Substitutions in a minibinder against immunity protein Imm1

The target is immunity protein Imm1 from Pseudonocardiaceae.

Target sequence: MTFTLELYLQSEVEDVLPMTARTAEEVDTAIDRIIAAAATFNHNPTAYVVEGPKWNDMPGHGLKFDINPDAKVAALAYFGPDFDGPSVTLSEPAPEGAPTLYRDIDSATPFPTNSAITLDQLRAAVHEFHQRGGARPECVNWQPADSW

Starting binder sequence: MEKKERAEASTVRRIRLLVMDLKINIKFPKVDKEKNIKKLEELLKELGDIDEELKKEIEEEIKEWKEAYKKAQQ

Predicted starting complex, target first:
Amino acid sequence: MTFTLELYLQSEVEDVLPMTARTAEEVDTAIDRIIAAAATFNHNPTAYVVEGPKWNDMPGHGLKFDINPDAKVAALAYFGPDFDGPSVTLSEPAPEGAPTLYRDIDSATPFPTNSAITLDQLRAAVHEFHQRGGARPECVNWQPADSW
Amino acid sequence: MEKKERAEASTVRRIRLLVMDLKINIKFPKVDKEKNIKKLEELLKELGDIDEELKKEIEEEIKEWKEAYKKAQQ
């Protein structure tokens, strides 16, 4: 079964409609585009699997992230039906000197400092999220978060 | 005129994404409800009268959050 990944990117350079990806190659292309735009995000990228769980007309699961392209780090947030609340990535060990990453760019709400992961880990997590129909990726570690 | 309309469309789209994020938070009982209400009120002010349907949606969401906040205080 092939799932459809929907990604939302909004930046100063690009007023973006959803990107869709069905193959691993298309997922890689979407991730590359998001990384290339990271210096100009004006809202966090989000991802959903179209065939995944829903709450009425809203996705019932999701992945949200921020990227610092100069430091080559990211952080992710997840919510979904198998967990009582949202979660964010947990790095062990945290990258040294990682910059602040924002769980909500609009309000400058930070991820915990120990949420930073590598761009390779971000890519692996998005691929797993896609391949498993929107389930929380197991290829990275997670800790509870207070909000989405 | 076209520049203004494009800017308004971009603002509406961004606010819709933020409202979706805030709506997700209502599902989680430990979320800071007062902070979420404040964020929604700020978005309503920024939106103004640009999009009446979205304005109504935000107003309804604020009402829902205020009811949830009141229950949390009981």
């Amino acid at each position: 079964m092939t799932f459809t990944l929907e990604l939302y990117l909004q930046s100063e350079v690009e007023d973006v409609l959803p990107m869709t990806a069905r193959t691993a190659e298309e997922v890689d292309t979407a991730i590359d585009r998001i990384i290339a735009a990271a210096a100009t995000f004006n809202h966090n990228p989000t991802a959903y699997v179209v065939e995944g769980p829903k709450w009425n007309d809203m996705p019932g699961h999701g992945l949200k992230f921020d990227i610092n392209p100069d430091a080559k780090v990211a952080a992710l947030a997840y919510f979904g039906p198998d967990f009582d609340g949202p979660s964010v990535t947990l790095s062990e060990p945290a990258p040294e000197g990682a910059p602040t990453l924002y769980r909500d760019i609009d309000s400058a709400t930070p991820f915990p400092t120990n949420s930073a992961i590598t761009l390779d880990q971000l890519r692996a997590a998005v691929h797993e999220f896609h391949q498993r129909g929107g389930a929380r990726p197991e290829c990275v570690n997670w800790q509870p978060a207070d909000s989405w | 005129m076209e520049k203004k309309e494009r800017a308004e469309a971009s603002t509406v789209r961004r606010i819709r994404l933020l409202v979706m994020d805030l709506k997700i938070n209502i599902k989680f009982p430990k979320v800071d409800k007062e902070k979420n209400i404040k964020k929604l009120e700020e978005l309503l002010k920024e939106l103004g009268d640009i999009d009446e349907e979205l304005k109504k949606e935000i107003e309804e969401e604020i009402k829902e959050w205020k009811e949830a906040y009141k229950k949390a205080q009981q």

All structures and changes in binding come from computational assessment of predicted interfaces, and none is measured.

The first candidate changes binder lysine 27 to arginine and reads as a predicted gain in affinity. Near the end of the first helix, Lys27 rests against target Trp55, whereas arginine also reaches Phe79. Its broad, flat guanidinium group plausibly suits these aromatic rings. Binder Ser10, Leu17 and Met20 also gain contacts, and this candidate becomes the template.

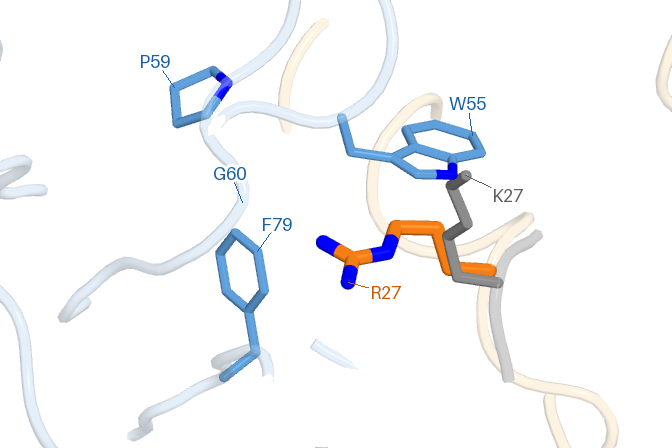
Lysine 27 (gray) to arginine (orange), with target Trp55, Pro59, Gly60 and Phe79 in blue. Here and below, any dashes link polar atoms that lie close in one sampled model; the text follows the consensus of the predictions, so the two can differ.

Phenylalanine 28 to histidine, in the binder loop after that helix, is predicted to weaken binding. Phe28 lies against target Phe79, Gly85 and Pro86. The smaller, more polar histidine loses Phe79, suggesting that this patch prefers a larger hydrophobic ring. The template keeps Phe28.

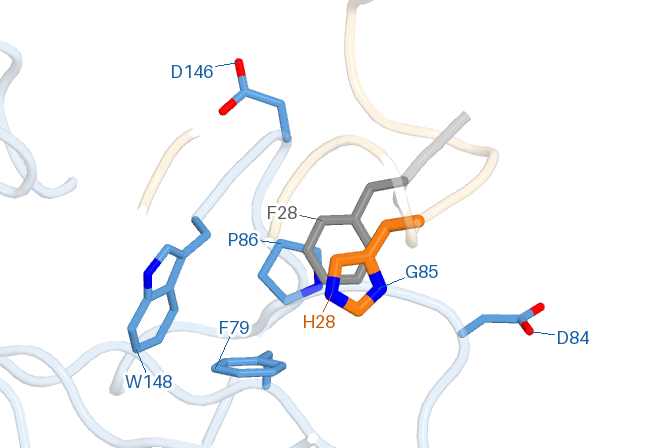
Phenylalanine 28 to histidine, with target Phe79, Gly85 and Pro86.

Serine 10 to glutamine seems to hurt predicted binding, though the result is uncertain. In the first helix, binder Ser10 hydrogen bonds to target Gln10 through both backbone and side chain. The longer glutamine gives up these bonds and only grazes the nearby target surface, so serine stays.

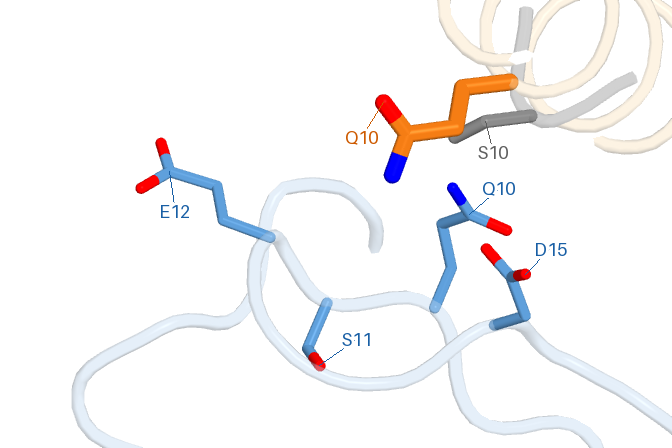
Serine 10 to glutamine, with target Gln10, Ser11, Glu12 and Asp15.

Isoleucine 24 to leucine comes out as a loss in computed affinity. Binder Ile24, in the first helix, sits against target Phe79 and Trp148. Leucine keeps both and adds Trp55 and Met58, so the contacts do not explain the loss. Isoleucine's branching may simply fit better, and it is retained.

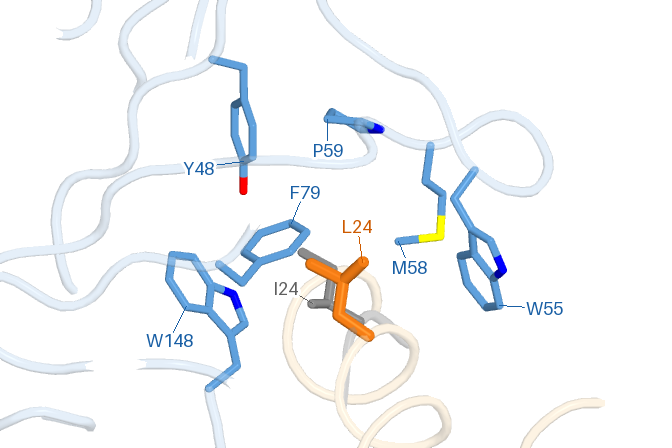
Isoleucine 24 to leucine, with target Trp55, Met58, Phe79 and Trp148.

Aspartate 21 to leucine, in the same binder helix, weakens modelled binding to the target. Asp21 forms a salt bridge with target Lys64 and hydrogen bonds with His43 and Trp148. Leucine touches the same residues but cannot supply those bonds, which likely leaves their polar groups poorly satisfied. Asp21 remains.

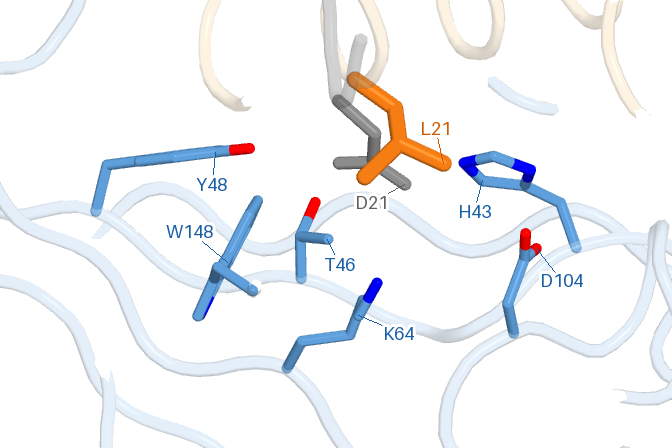
Aspartate 21 to leucine, with target His43, Lys64 and Trp148.

Valine 31 to leucine seems not to matter for predicted binding. Either side chain at this binder loop position leans on target Ser147, and the extra bulk finds no new partner. The template is unchanged.

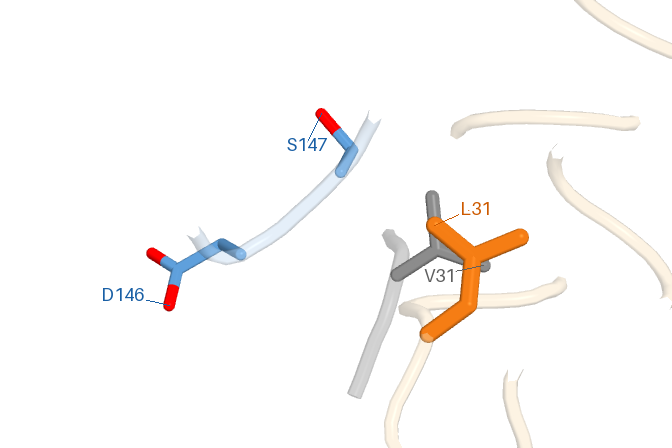
Valine 31 to leucine, with target Asp146 and Ser147.

Lysine 30 to threonine makes no real difference to expected affinity. Binder Lys30, also in the loop, only brushes target Asp146, while threonine settles against it and hydrogen bonds to its backbone. The new bond may do little more than replace one with water, and the substitution is not carried forward.

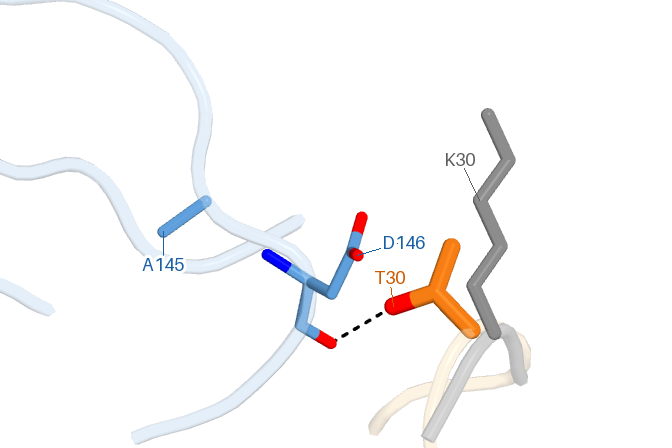
Lysine 30 to threonine, with target Ala145 and Asp146.

Arginine 27 to glutamate in the binder is predicted to weaken binding. Glutamate keeps the contact with target Trp55 but, like the original lysine, misses Phe79. Spanning both rings therefore appears useful, although the reversed charge may also contribute. Arg27 stays in the template.

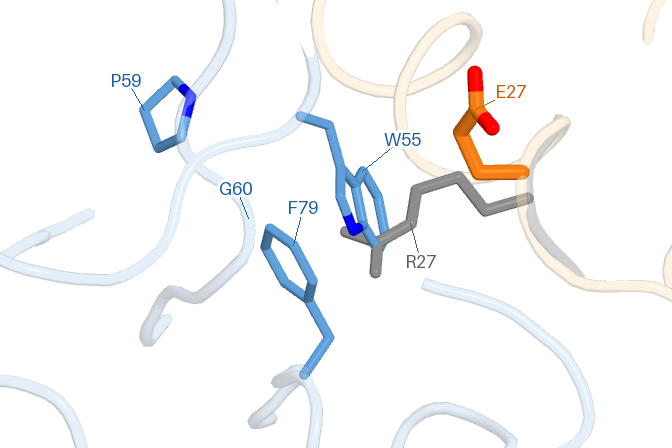
Arginine 27 to glutamate, with target Trp55 and Phe79.

Leucine 18 to asparagine helps binding in the prediction. From the binder's first helix, both residues contact target His43 and Asp106, but asparagine adds a hydrogen bond to Asp106. An amide is plausibly a better neighbor for this carboxylate than a hydrocarbon is. Elsewhere, binder Ile24 gains contact with target Tyr48 and Met58, and binder Lys39 forms a salt bridge with target Asp104. This candidate is the new template.

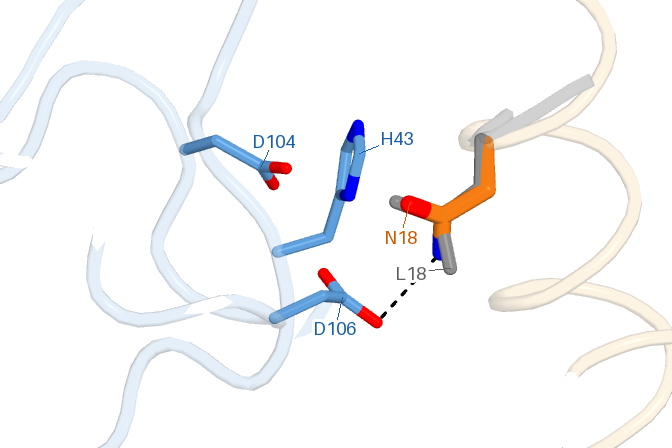
Leucine 18 to asparagine, with target His43, Asp104 and Asp106.

Glutamate 42 to arginine reads as a gain in computed affinity. Glu42, in the binder's second helix, has no lasting contact with the target, whereas arginine forms a salt bridge with target Asp106. Binder Lys39 now touches that aspartate too, although Asn18 loses its hydrogen bond to it. Exchanging a negative charge for a positive one beside an acidic patch likely explains the gain, and Arg42 joins the template.

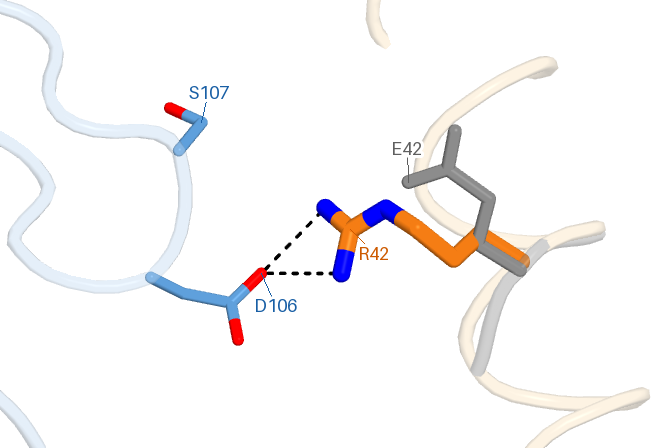
Glutamate 42 to arginine, with target Asp106 and Ser107.

Serine 10 to lysine in the binder leaves predicted binding about as it is. Lysine preserves the backbone hydrogen bond to target Gln10, and trades serine's side-chain bond for one to the backbone of target Ser11 and a salt bridge with Glu12. These changes may roughly cancel, and the template keeps serine.

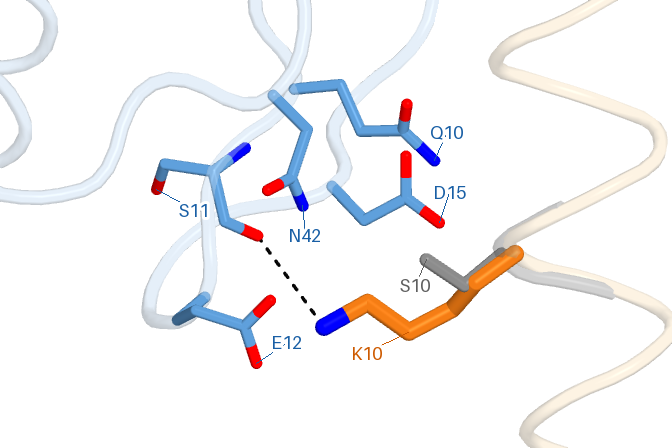
Serine 10 to lysine, with target Gln10, Ser11 and Glu12.

Arginine 42 to histidine hurts modelled binding. The salt bridge to target Asp106 disappears, as does the contact between that residue and binder Lys39. Histidine makes no stable contact of its own, presumably because it is shorter and mostly uncharged. Arg42 is retained.

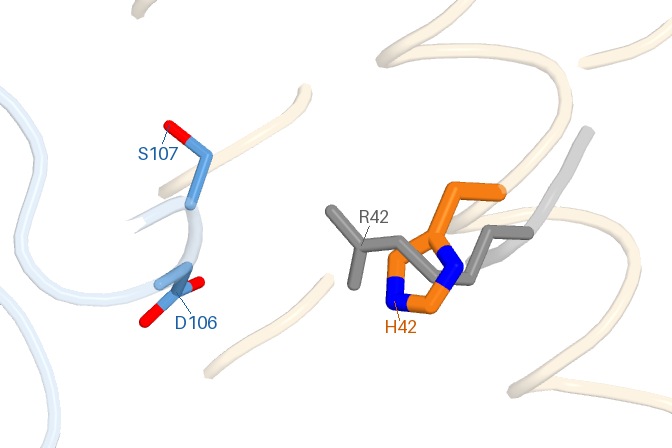
Arginine 42 to histidine, with target Asp106 and Ser107.

For asparagine 25 to alanine, the prediction is no real difference in affinity. Binder Asn25, in the first helix, lies against target Trp148 and hydrogen bonds to its backbone, while alanine hardly reaches it. Those interactions appear dispensable, but the template is left unchanged.

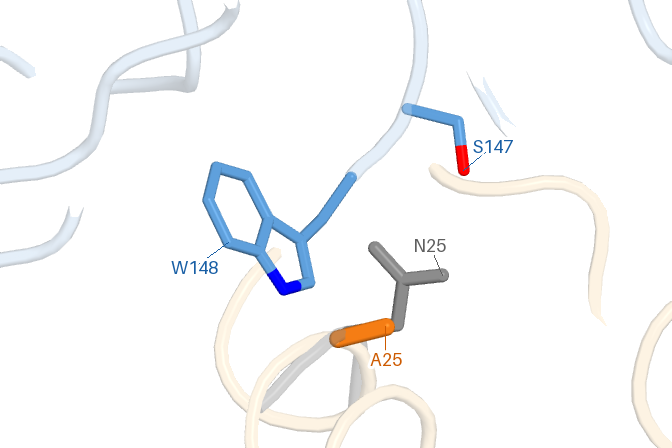
Asparagine 25 to alanine, with target Ser147 and Trp148.

Leucine 17 to lysine in the binder is predicted to weaken binding greatly. Leu17, midway along the first helix, nestles against target Tyr8, Gln10 and His43. Lysine keeps only Tyr8 of these and hydrogen bonds to target Thr46 and Tyr48, while binder Ser10 loses its bonds to target Gln10. The new bonds probably cannot repay the lost packing and the cost of partly burying a charge. Leu17 stays.

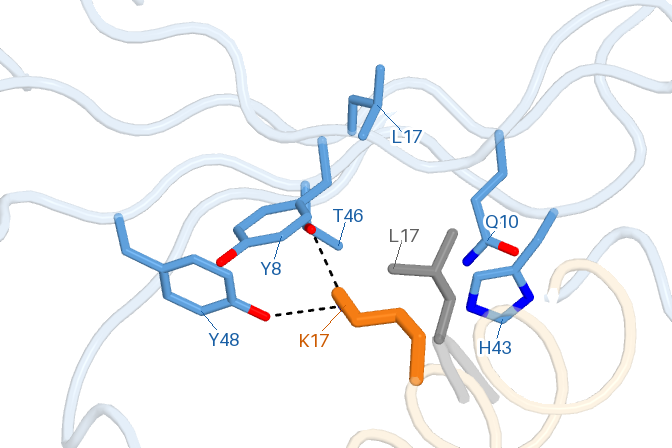
Leucine 17 to lysine, with target Tyr8, Gln10, His43, Thr46 and Tyr48.

Phenylalanine 28 to leucine hurts computed binding. Leucine still meets target Phe79 and Pro86 but exchanges Gly85 for Trp55, and binder Asp21 loses its hydrogen bond to target Trp148. New contacts from binder Asn25 and Pro29 do not compensate. Together with the histidine result, this suggests that the site favors a side chain that is both flat and hydrophobic. Phe28 remains.

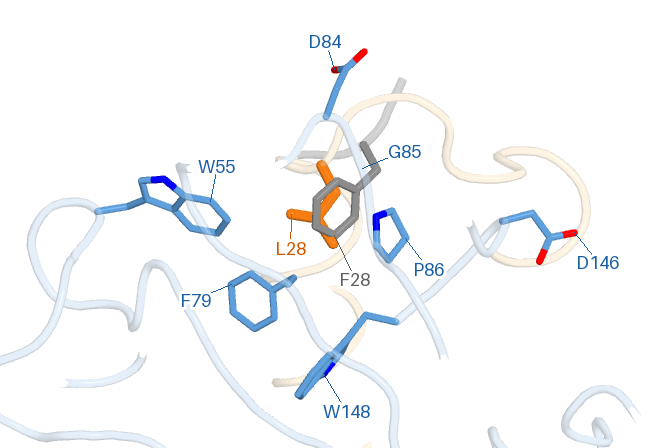
Phenylalanine 28 to leucine, with target Trp55, Phe79, Gly85 and Pro86.

Arginine 42 to lysine comes out as a loss in predicted affinity. Lysine keeps the positive charge but only skims target Asp106, forming no salt bridge, and binder Lys39 again loses contact with that aspartate. Arginine's reach and forked end apparently matter beyond charge alone, and the template stands.

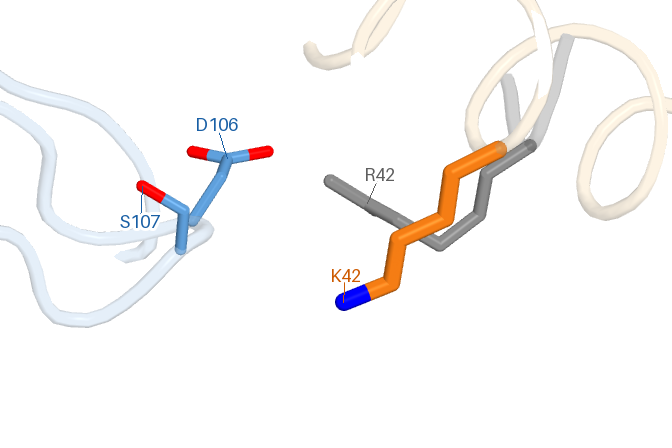
Arginine 42 to lysine, with target Asp106 and Ser107.

The best design combines lysine 27 to arginine, leucine 18 to asparagine and glutamate 42 to arginine. It is predicted to bind far better than the starting binder, and its interface is modelled with confidence.

Final binder sequence: MEKKERAEASTVRRIRLNVMDLKINIRFPKVDKEKNIKKLERLLKELGDIDEELKKEIEEEIKEWKEAYKKAQQ

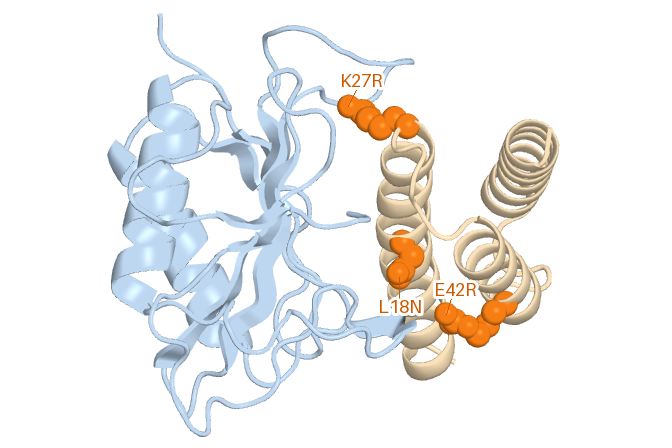
The final complex, with the target in pale blue, the binder in pale orange and the side chains that differ from the start as orange spheres.

Against Imm1, the predictions favor a helix and adjoining loop that cover the target's aromatic surface with well-fitted side chains. These are binder Leu17 against target Tyr8 and His43, binder Ile24 among target Tyr48, Met58, Phe79 and Trp148, and binder Phe28 over target Phe79, Gly85 and Pro86. Arginine is preferred at binder position 27, where it spans target Trp55 and Phe79 and, in the final model, hydrogen bonds to the backbone of Pro59.

The predictions also favor complementary partners for the target's polar groups: binder Asp21 for target Lys64, His43 and Trp148, and binder Asn18 and Arg42 beside target Asp106. Binder Arg13, Arg14 and Lys39 form further salt bridges, but their contributions are untested. Binder positions 25, 30 and 31 tolerate the substitutions tried, and position 10 accepts serine or lysine, though probably not glutamine.

The substitution most strongly disfavored in the predictions puts lysine at binder position 17. They also argue against a hydrophobic replacement for Asp21, glutamate at position 27, histidine or leucine at 28, and shorter side chains at 42. Even a close relative such as leucine at 24 can lower predicted affinity while touching more of the target, so fit and chemistry appear to be better guides than added contacts.